Substitutions in a nanobody against a Cetobacterium cofactor biosynthesis protein

The nanobody covered a largely hydrophobic patch where strands, a helix and adjoining loops meet, with polar and charged side chains around its rim. This surface belongs to a dinitrogenase iron-molybdenum cofactor biosynthesis domain-containing protein from Cetobacterium, and the sequence used may be just one domain of it.

Target: MKIAIVADNNKVSQHFGKAPGFFVYDGTNKTYYESIGHGAIPKQLKELGIDFVACGGIGEGAMNNLKEMNIKAFTGLEGFCDDIANGFFKQILVTGNSGCNSHDHSHHSHHSCNCKCGK

Starting nanobody: EVQLVESGGGLVQAGGSLGLSCSASGLISGLIFSGWYRQAPGKQREFVARIFGTTNKNYADTVKGRFTISRDNAKNTVYLQMNSLKPEDTAVYYCSSTDVSGNDYWGQGTLVTVSS

Co-folded model of the target and the binder:
């Protein structure tokens, strides 16, 4: 499972469409991708197979693009990208025991037990 | 099927406090993103508070410093503690949650009435 966080430096961007780039977290690794242009991030996320994106502020056009691409957006967030990613993966781990058979996105073989989120 | 049920609404005097709960039942996967919204009669629904994970919390300006959102994962419950209540806080309060698969859920709402 992967989450992207639209970033302005190390903080979540308050301007999704104009953000300089985004981080992708898989629970173990953190990778930075530069935006390839204004409004380009949704397509970049789709090409990377990203299911979830976090941001602070987002325009209606970008939100609609994400919906059309089946990418879930978490909006209105503040703070450091590493803290948001850490919270995401901690919440998934805490709740994963109650419904292990509902679906399985863990077939993404990027499961590395060496988690370095937050730093 | 997942159901969100709000509770804790009622009548309270201005300056008082009230705690709301939003319990998730039938949940197969965990909740990742939750919020409280409210709608006064004749008005549009407005954002009150949201929580991402357990620590990333955001509030509408009109409630900052008075309201606190929190989550208890063991109980699959999201809370809204409302202090220093004002008549303008009178509304039906709705909880919303998103599970780890990206599905959204809404409760049926609980009425809060703040008398002057």
């Amino acid at each position: 499972m992967k989450i992207a966080i639209v970033a302005d430096n190390n903080k979540v961007s308050q301007h999704f469409g104009k953000a300089p780039g985004f981080f992708v977290y898989d629970g173990t690794n953190k990778t930075y991708y530069e935006s390839i242009g204004h409004g380009a991030i949704p397509k970049q996320l789709k090409e990377l197979g990203i299911d979830f994106v976090a941001c602070g502020g987002i325009g209606e056009g970008a939100m609609n693009n994400l919906k059309e691409m089946n990418i879930k957006a978490f909006t209105g967030l503040e703070g450091f990208c590493d803290d948001i990613a850490n919270g995401f993966f901690k919440q998934i781990l805490v709740t994963g025991n109650s419904g292990c058979n509902s679906h399985d996105h863990s077939h993404h073989s990027h499961h590395s037990c060496n988690c370095k989120c937050g730093k | 099927e997942v159901q969100l049920v709000e509770s804790g609404g009622g009548l309270v005097q201005a300056g008082g406090s009230l705690g709301l709960s939003c319990s998730a039942s039938g949940l197969i996967s965990g909740l990742i993103f939750s919020g409280w919204y409210r709608q006064a009669p004749g008005k549009q629904r407005e954002f009150v508070a949201r929580i991402f994970g357990t620590t990333n919390k955001n509030y509408a300006d009109t409630v900052k410093g008075r309201f606190t959102i929190s989550r208890d994962n063991a109980k699959n419950t999201v809370y809204l503690q409302m202090n220093s209540l004002k008549p303008e806080d009178t509304a039906v309060y709705y909880c919303s949650s998103t599970d780890v698969s990206g599905n959204d859920y809404w409760g049926q709402g609980t009425l809060v009435t703040v008398s002057s």

All structures were predicted, and every verdict on binding came from computed assessments of their interfaces, not from experiments. Residues are numbered sequentially along each chain, without an antibody numbering scheme.

At the start, the binder's Ile32, Phe33, Phe52 and Thr98 surrounded the target's Phe74. The binder's Leu31 and Asn73 hydrogen bonded to target Gln91, and its Asp104 formed a salt bridge with target Lys72. Each mutant was built on the best design so far and compared with it.

The first mutant carried G102Y in CDR3, and the modelled interaction became much weaker. The binder's Gly102 had only grazed the target's Phe52 and Lys72, and with tyrosine there, no reliable binding arrangement emerged. A large ring may not have fitted, or the loop may have needed a smaller residue to keep its shape. The starting design was retained.

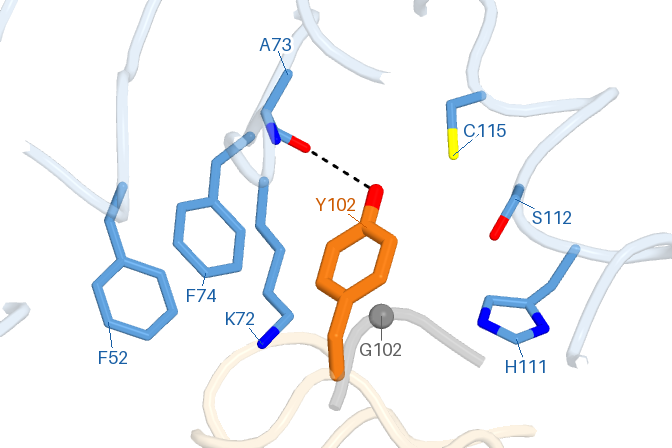
G102Y near target Phe52, Lys72 and Phe74, with the old side chain gray, the new one orange and target residues blue, as in all close-ups. Dashes in these pictures mark polar contacts in a single prediction; some don't hold up in repeat predictions, and the text doesn't count them.

With G30R in CDR1, the modelled interaction grew stronger. Glycine had merely brushed target Thr95, whereas arginine hydrogen bonded to the backbone of target Gln91 and lay against Gln91 and Val94. The nanobody also shifted, bringing its Thr54 against target Gly87 and Lys90, with a hydrogen bond between the backbones of Thr54 and Gly87. Arginine's reach and its ability to donate hydrogen bonds probably suited this rim, although the gain may also have come from the shift. G30R was carried forward.

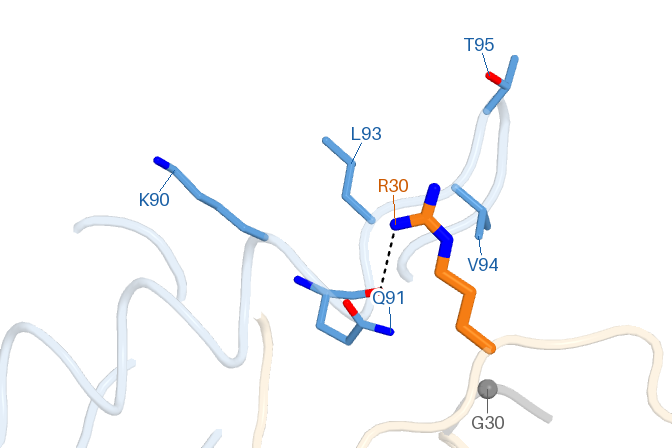
G30R beside target Lys90, Gln91, Val94 and Thr95.

Next door, L31H underperformed by a wide margin in silico. The binder's Leu31 had hydrogen bonded to target Gln91 through its backbone, and the histidine mutant could not be placed with confidence. Histidine has the same backbone groups, so the contacts did not explain the loss. Leucine may have helped to shape CDR1, and it stayed.

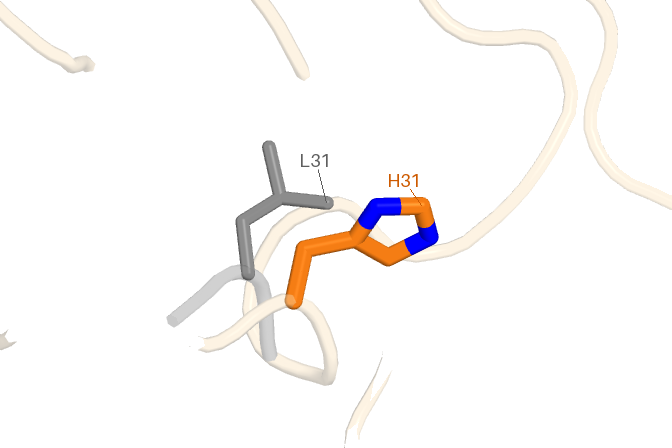
L31H, with no target residue near enough to be drawn.

F33E in CDR1 and V100M in CDR3 together outperformed the best design so far in silico. Glutamate rested against target Phe74, as phenylalanine had. Methionine kept valine's contact with target Ile92 and also reached Met1, plausibly because it is longer and more flexible. Elsewhere, the binder's Ile32 gained contact with target Phe52, while its Asn58 stopped leaning on target Glu78. Neither substitution was tested alone, so the credit belonged to the pair, and both joined G30R.

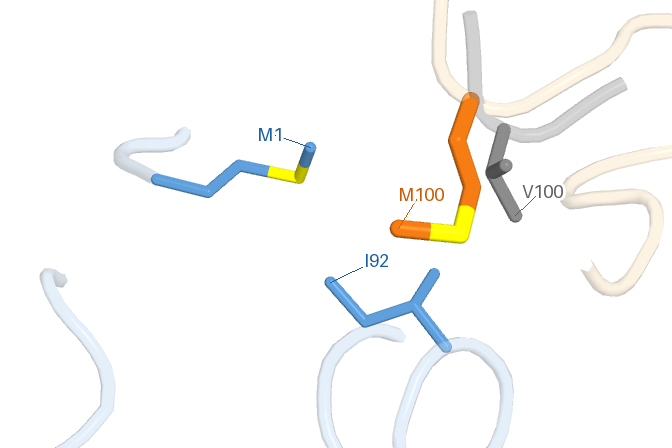
V100M with target Met1 and Ile92.

F52L in CDR2 weakened the modelled interaction sharply. The binder's Phe52 had nestled among the target's Phe74, Leu77, Ile84 and Phe88. Leucine still touched Phe74 and Leu77 but lost Ile84 and Phe88 on the helix, and the binder's Thr54 no longer sat against target Gly87. Being hydrophobic was apparently not enough, since this spot seemed to call for the size and flat shape of phenylalanine. The mutant was discarded.

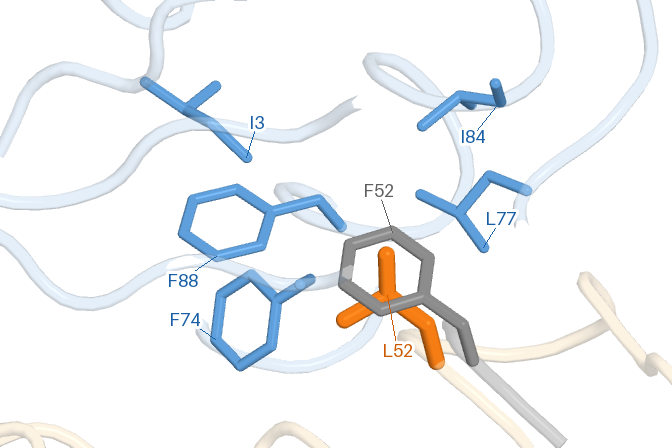
F52L among target Phe74, Leu77, Ile84 and Phe88.

A mutant combining R30S, M100R and G102P fell far below the best design so far in silico. The nanobody bound in a different orientation, with Ser30 hardly reaching target Gln91. Its Arg100 gave up methionine's contacts with target Met1 and Ile92, instead hydrogen bonding to the backbone of Phe88 and touching Phe89. The binder's Pro102 lay against target Phe52. Shortening one side chain and putting charge beside hydrophobic residues were both plausible costs, but they could not be separated. None of these substitutions was kept.

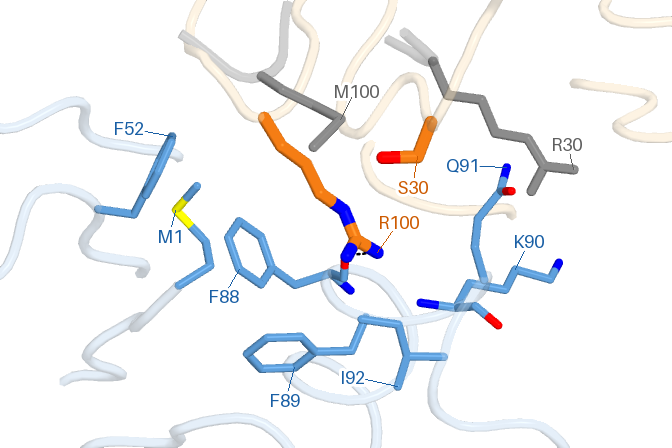
M100R and R30S with target Met1, Phe88, Phe89, Gln91 and Ile92.

After R30H, I32W and N56L, the modelled interaction was far weaker, and the mutant was dropped. No dependable complex was predicted. The residues replaced had all been engaged with the target: Arg30 with Gln91, Ile32 with Phe52, Phe74 and Phe88, and Asn56 with Leu77 and the backbone of Glu78. Tryptophan might have crowded the aromatic patch, though any of the substitutions could have contributed.

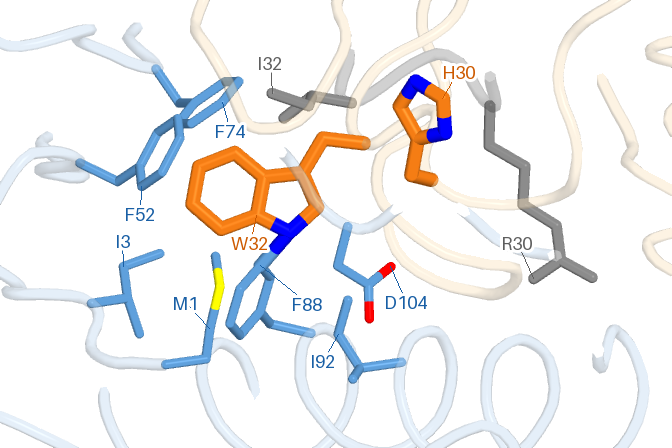
I32W and R30H with target Phe52, Phe74, Phe88 and Ile92.

Pairing I32V with T54V in CDR2 produced a mutant that underperformed heavily in silico. The shorter Val32 held on to target Phe74 and Phe88 but lost Phe52. Val54 made no lasting contact, whereas threonine had met target Gly87, Lys90 and Gln91. The nanobody moved, and its Leu31 and framework Arg71 both lost hydrogen bonds to target Gln91. The damage thus spread beyond the substituted positions, and the pair was rejected.

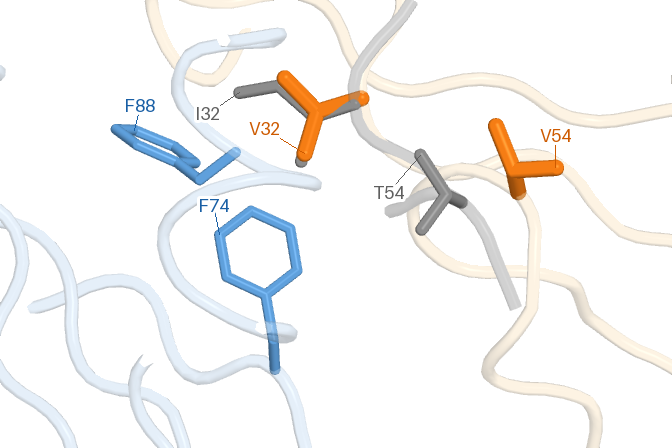
I32V and T54V with target Phe74 and Phe88, the earlier binder superimposed on the mutant's pose.

The CDR3 substitutions M100T, S101F and G102A left the modelled interaction essentially unchanged. Threonine touched target Met1 and Ile92, as methionine had, and the binder's Phe101 found no stable partner. Its Ala102 settled against target Phe52 and Lys72, while its Arg30 gained contact with target Ile92. The loop evidently tolerated some variation, but extra contacts brought no net predicted benefit. The best design so far stayed in place.

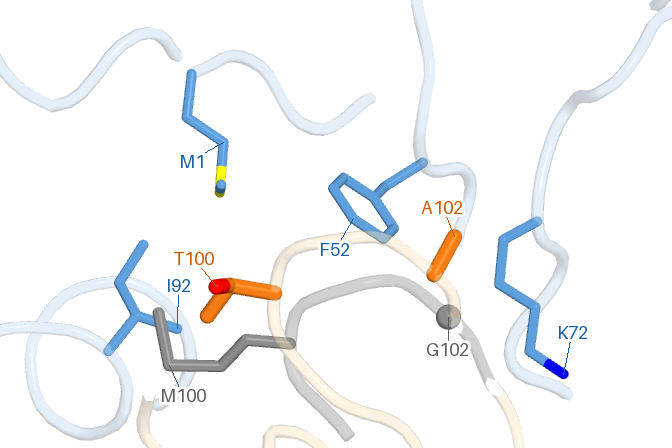
M100T and G102A with target Met1, Phe52, Lys72 and Ile92.

When F52L was combined with T54V, the modelled interaction weakened greatly. No trustworthy arrangement remained to show what became of the binder's contacts with the hydrophobic patch or its backbone bond to target Gly87. F52L had already been costly by itself, so this result said little about valine at position 54. The mutant was set aside.

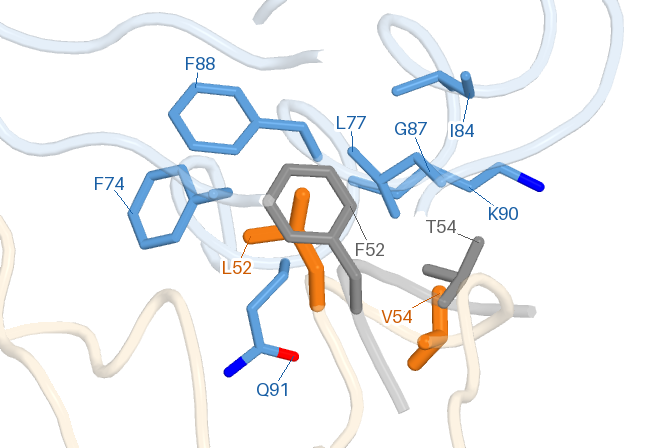
F52L and T54V with target Phe74, Leu77, Ile84, Gly87, Phe88 and Gln91.

I32V together with G102P underperformed in silico. Once more the binder's Val32 touched target Phe74 and Phe88 but fell short of Phe52. Its Pro102 pressed against target Phe52 and Lys72, which glycine had only skimmed. The repeated loss of contact suggested that isoleucine's extra carbon was useful, although proline's constraint on the backbone could also have mattered. Ile32 and Gly102 were retained.

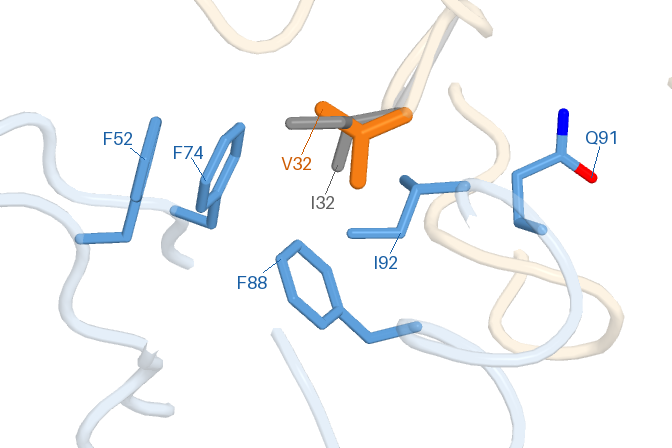
I32V with target Phe52, Phe74 and Phe88.

R50E, G53A and N56K, all in CDR2, made the modelled interaction much weaker. The prediction gave no credible placement for the nanobody. Its Arg50 had hydrogen bonded to the backbone of target Thr75 and Gly76, and glutamate, being shorter and normally unable to donate hydrogen bonds, was unlikely to do the same. The binder's Gly53 had sat close to the target helix and its Asn56 against the loop, so those substitutions were also suspects. All were discarded.

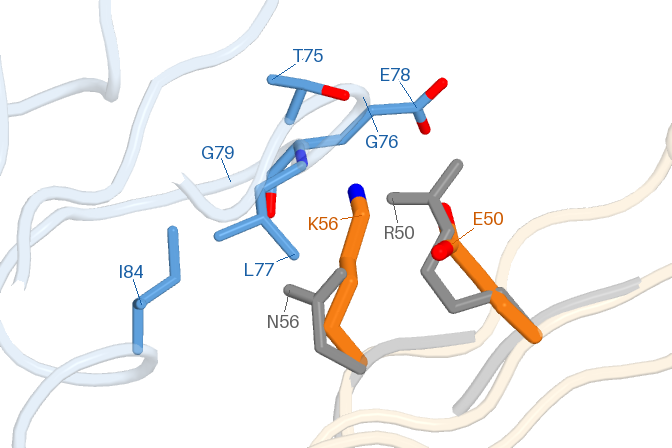
R50E and N56K with target Thr75, Gly76, Leu77 and Glu78, the mutant superimposed on the earlier design's pose.

With T54V, T55N and N56T, the modelled interaction strengthened. Val54, similar in shape to threonine, preserved the backbone bond to target Gly87 and the contacts with Gly87, Lys90 and Gln91. Position 55 remained without a consistent partner. The binder's Thr56 only brushed target Glu78 and Ile84, giving up asparagine's contact with Leu77 and its hydrogen bond to the Glu78 backbone. The contacts therefore did not account for the gain, which might have reflected a more favorable loop shape. T54V had appeared earlier in poor mutants, a reminder that a combination's result cannot be assigned to each member. This mutant became the best design so far.

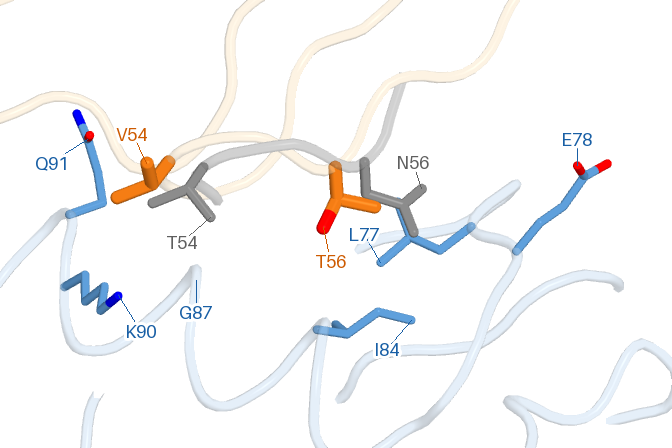
T54V and N56T with target Glu78, Ile84, Gly87, Lys90 and Gln91.

The CDR1 pair R30I and E33N underperformed markedly in silico and was not adopted. Isoleucine touched target Thr95 but could not replace arginine's hydrogen bond to the Gln91 backbone, while Asn33 stayed against target Phe74. The nanobody shifted, its Ile32 losing target Phe52 and its Arg50 losing the bond to target Thr75. This fitted the idea that Arg30 helped position the binder, though E33N may have shared the blame.

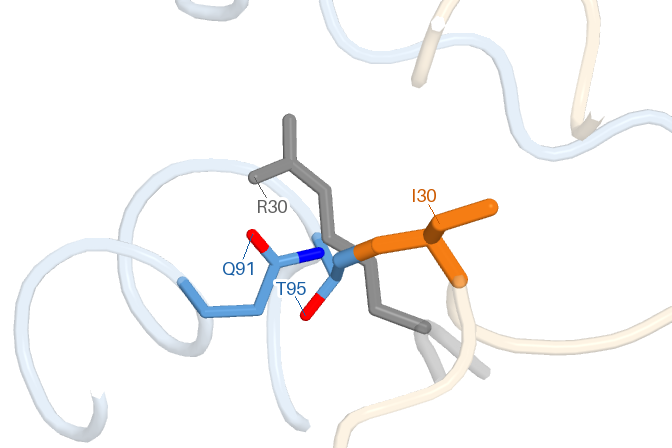
R30I with target Gln91 and Thr95, the earlier binder superimposed on the mutant's pose.

F52Y with G53D left the modelled interaction far weaker. No convincing complex formed in the prediction. Tyrosine would have brought a hydroxyl group into the target's hydrophobic patch, and aspartate would have added bulk and charge where glycine lay close to target Gly87, Phe88 and Gln91. Either could have been disruptive, and neither was kept.

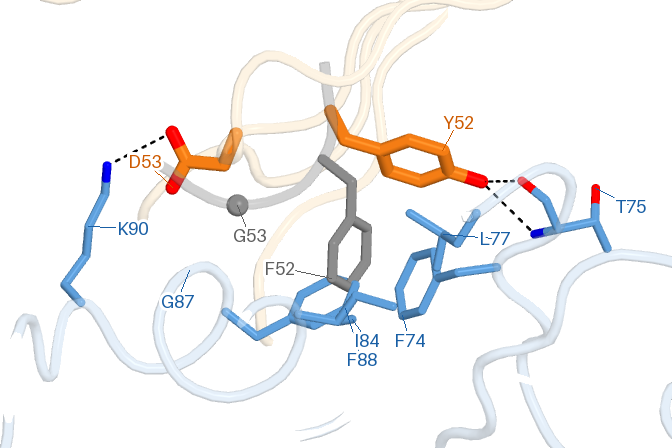
F52Y and G53D with target Phe74, Leu77, Ile84, Gly87 and Phe88.

A mutant bearing F52W, T56I and N58V lagged far behind the best design so far in silico. Tryptophan kept phenylalanine's partners, reached target Ile3 and hydrogen bonded to the backbone of Ile84. The binder's Ile56 touched target Ile84, and its Val58 touched Gly76. However, the nanobody moved, separating its Arg50 from target Gly76 and breaking the bond between its Arg71 and target Gln91. Local gains seemed to have come at the expense of the overall fit, and the mutant was rejected.

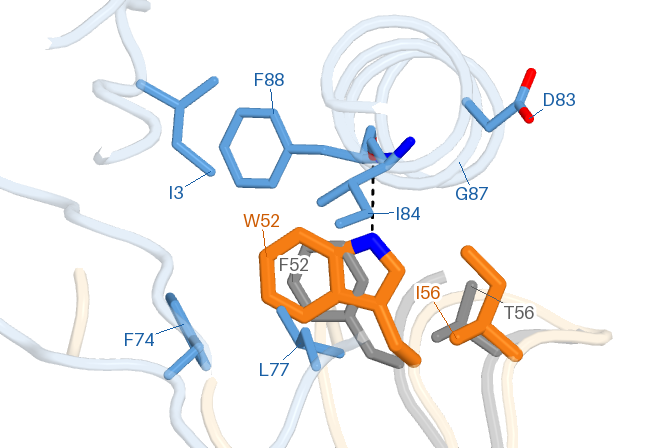
F52W and T56I with target Ile3, Phe74, Leu77, Ile84 and Phe88, the earlier binder superimposed on the mutant's pose.

The best design overall carried G30R, F33E, T54V, T55N, N56T and V100M. Its interface was predicted with confidence, and its modelled interaction was much stronger than that of the starting nanobody.

Final nanobody: EVQLVESGGGLVQAGGSLGLSCSASGLISRLIESGWYRQAPGKQREFVARIFGVNTKNYADTVKGRFTISRDNAKNTVYLQMNSLKPEDTAVYYCSSTDMSGNDYWGQGTLVTVSS

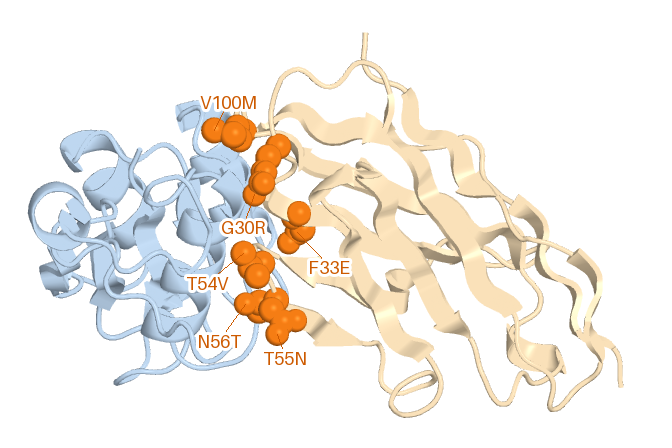
The whole final complex, with the target pale blue, the binder pale orange and side chains that differ from the start as orange spheres.

The predictions favored a binder that fitted closely over the target's Phe52, Phe74, Leu77, Ile84 and Phe88, using phenylalanine at binder position 52 and isoleucine at 32. Around that core, they favored long hydrogen bond donors: Arg30 for the backbone of target Gln91, and Arg50 for that of Thr75 and Gly76. The binder's Leu31, Arg71 and Asn73 also bonded to target Gln91, its Val54 backbone met target Gly87, and its Asp104 paired with target Lys72. At binder position 100, an uncharged methionine or threonine was compatible with target Ile92.

The clearest substitutions to avoid, each computed to be costly alone, were leucine at binder position 52, histidine at 31 and tyrosine at 102. Other replacements of the binder's Phe52, and any of Arg30, Ile32, Arg50 or Gly53, fared poorly too, though only in combinations. Added contacts were no guarantee of stronger predicted binding, especially when the bonds around the rim were lost.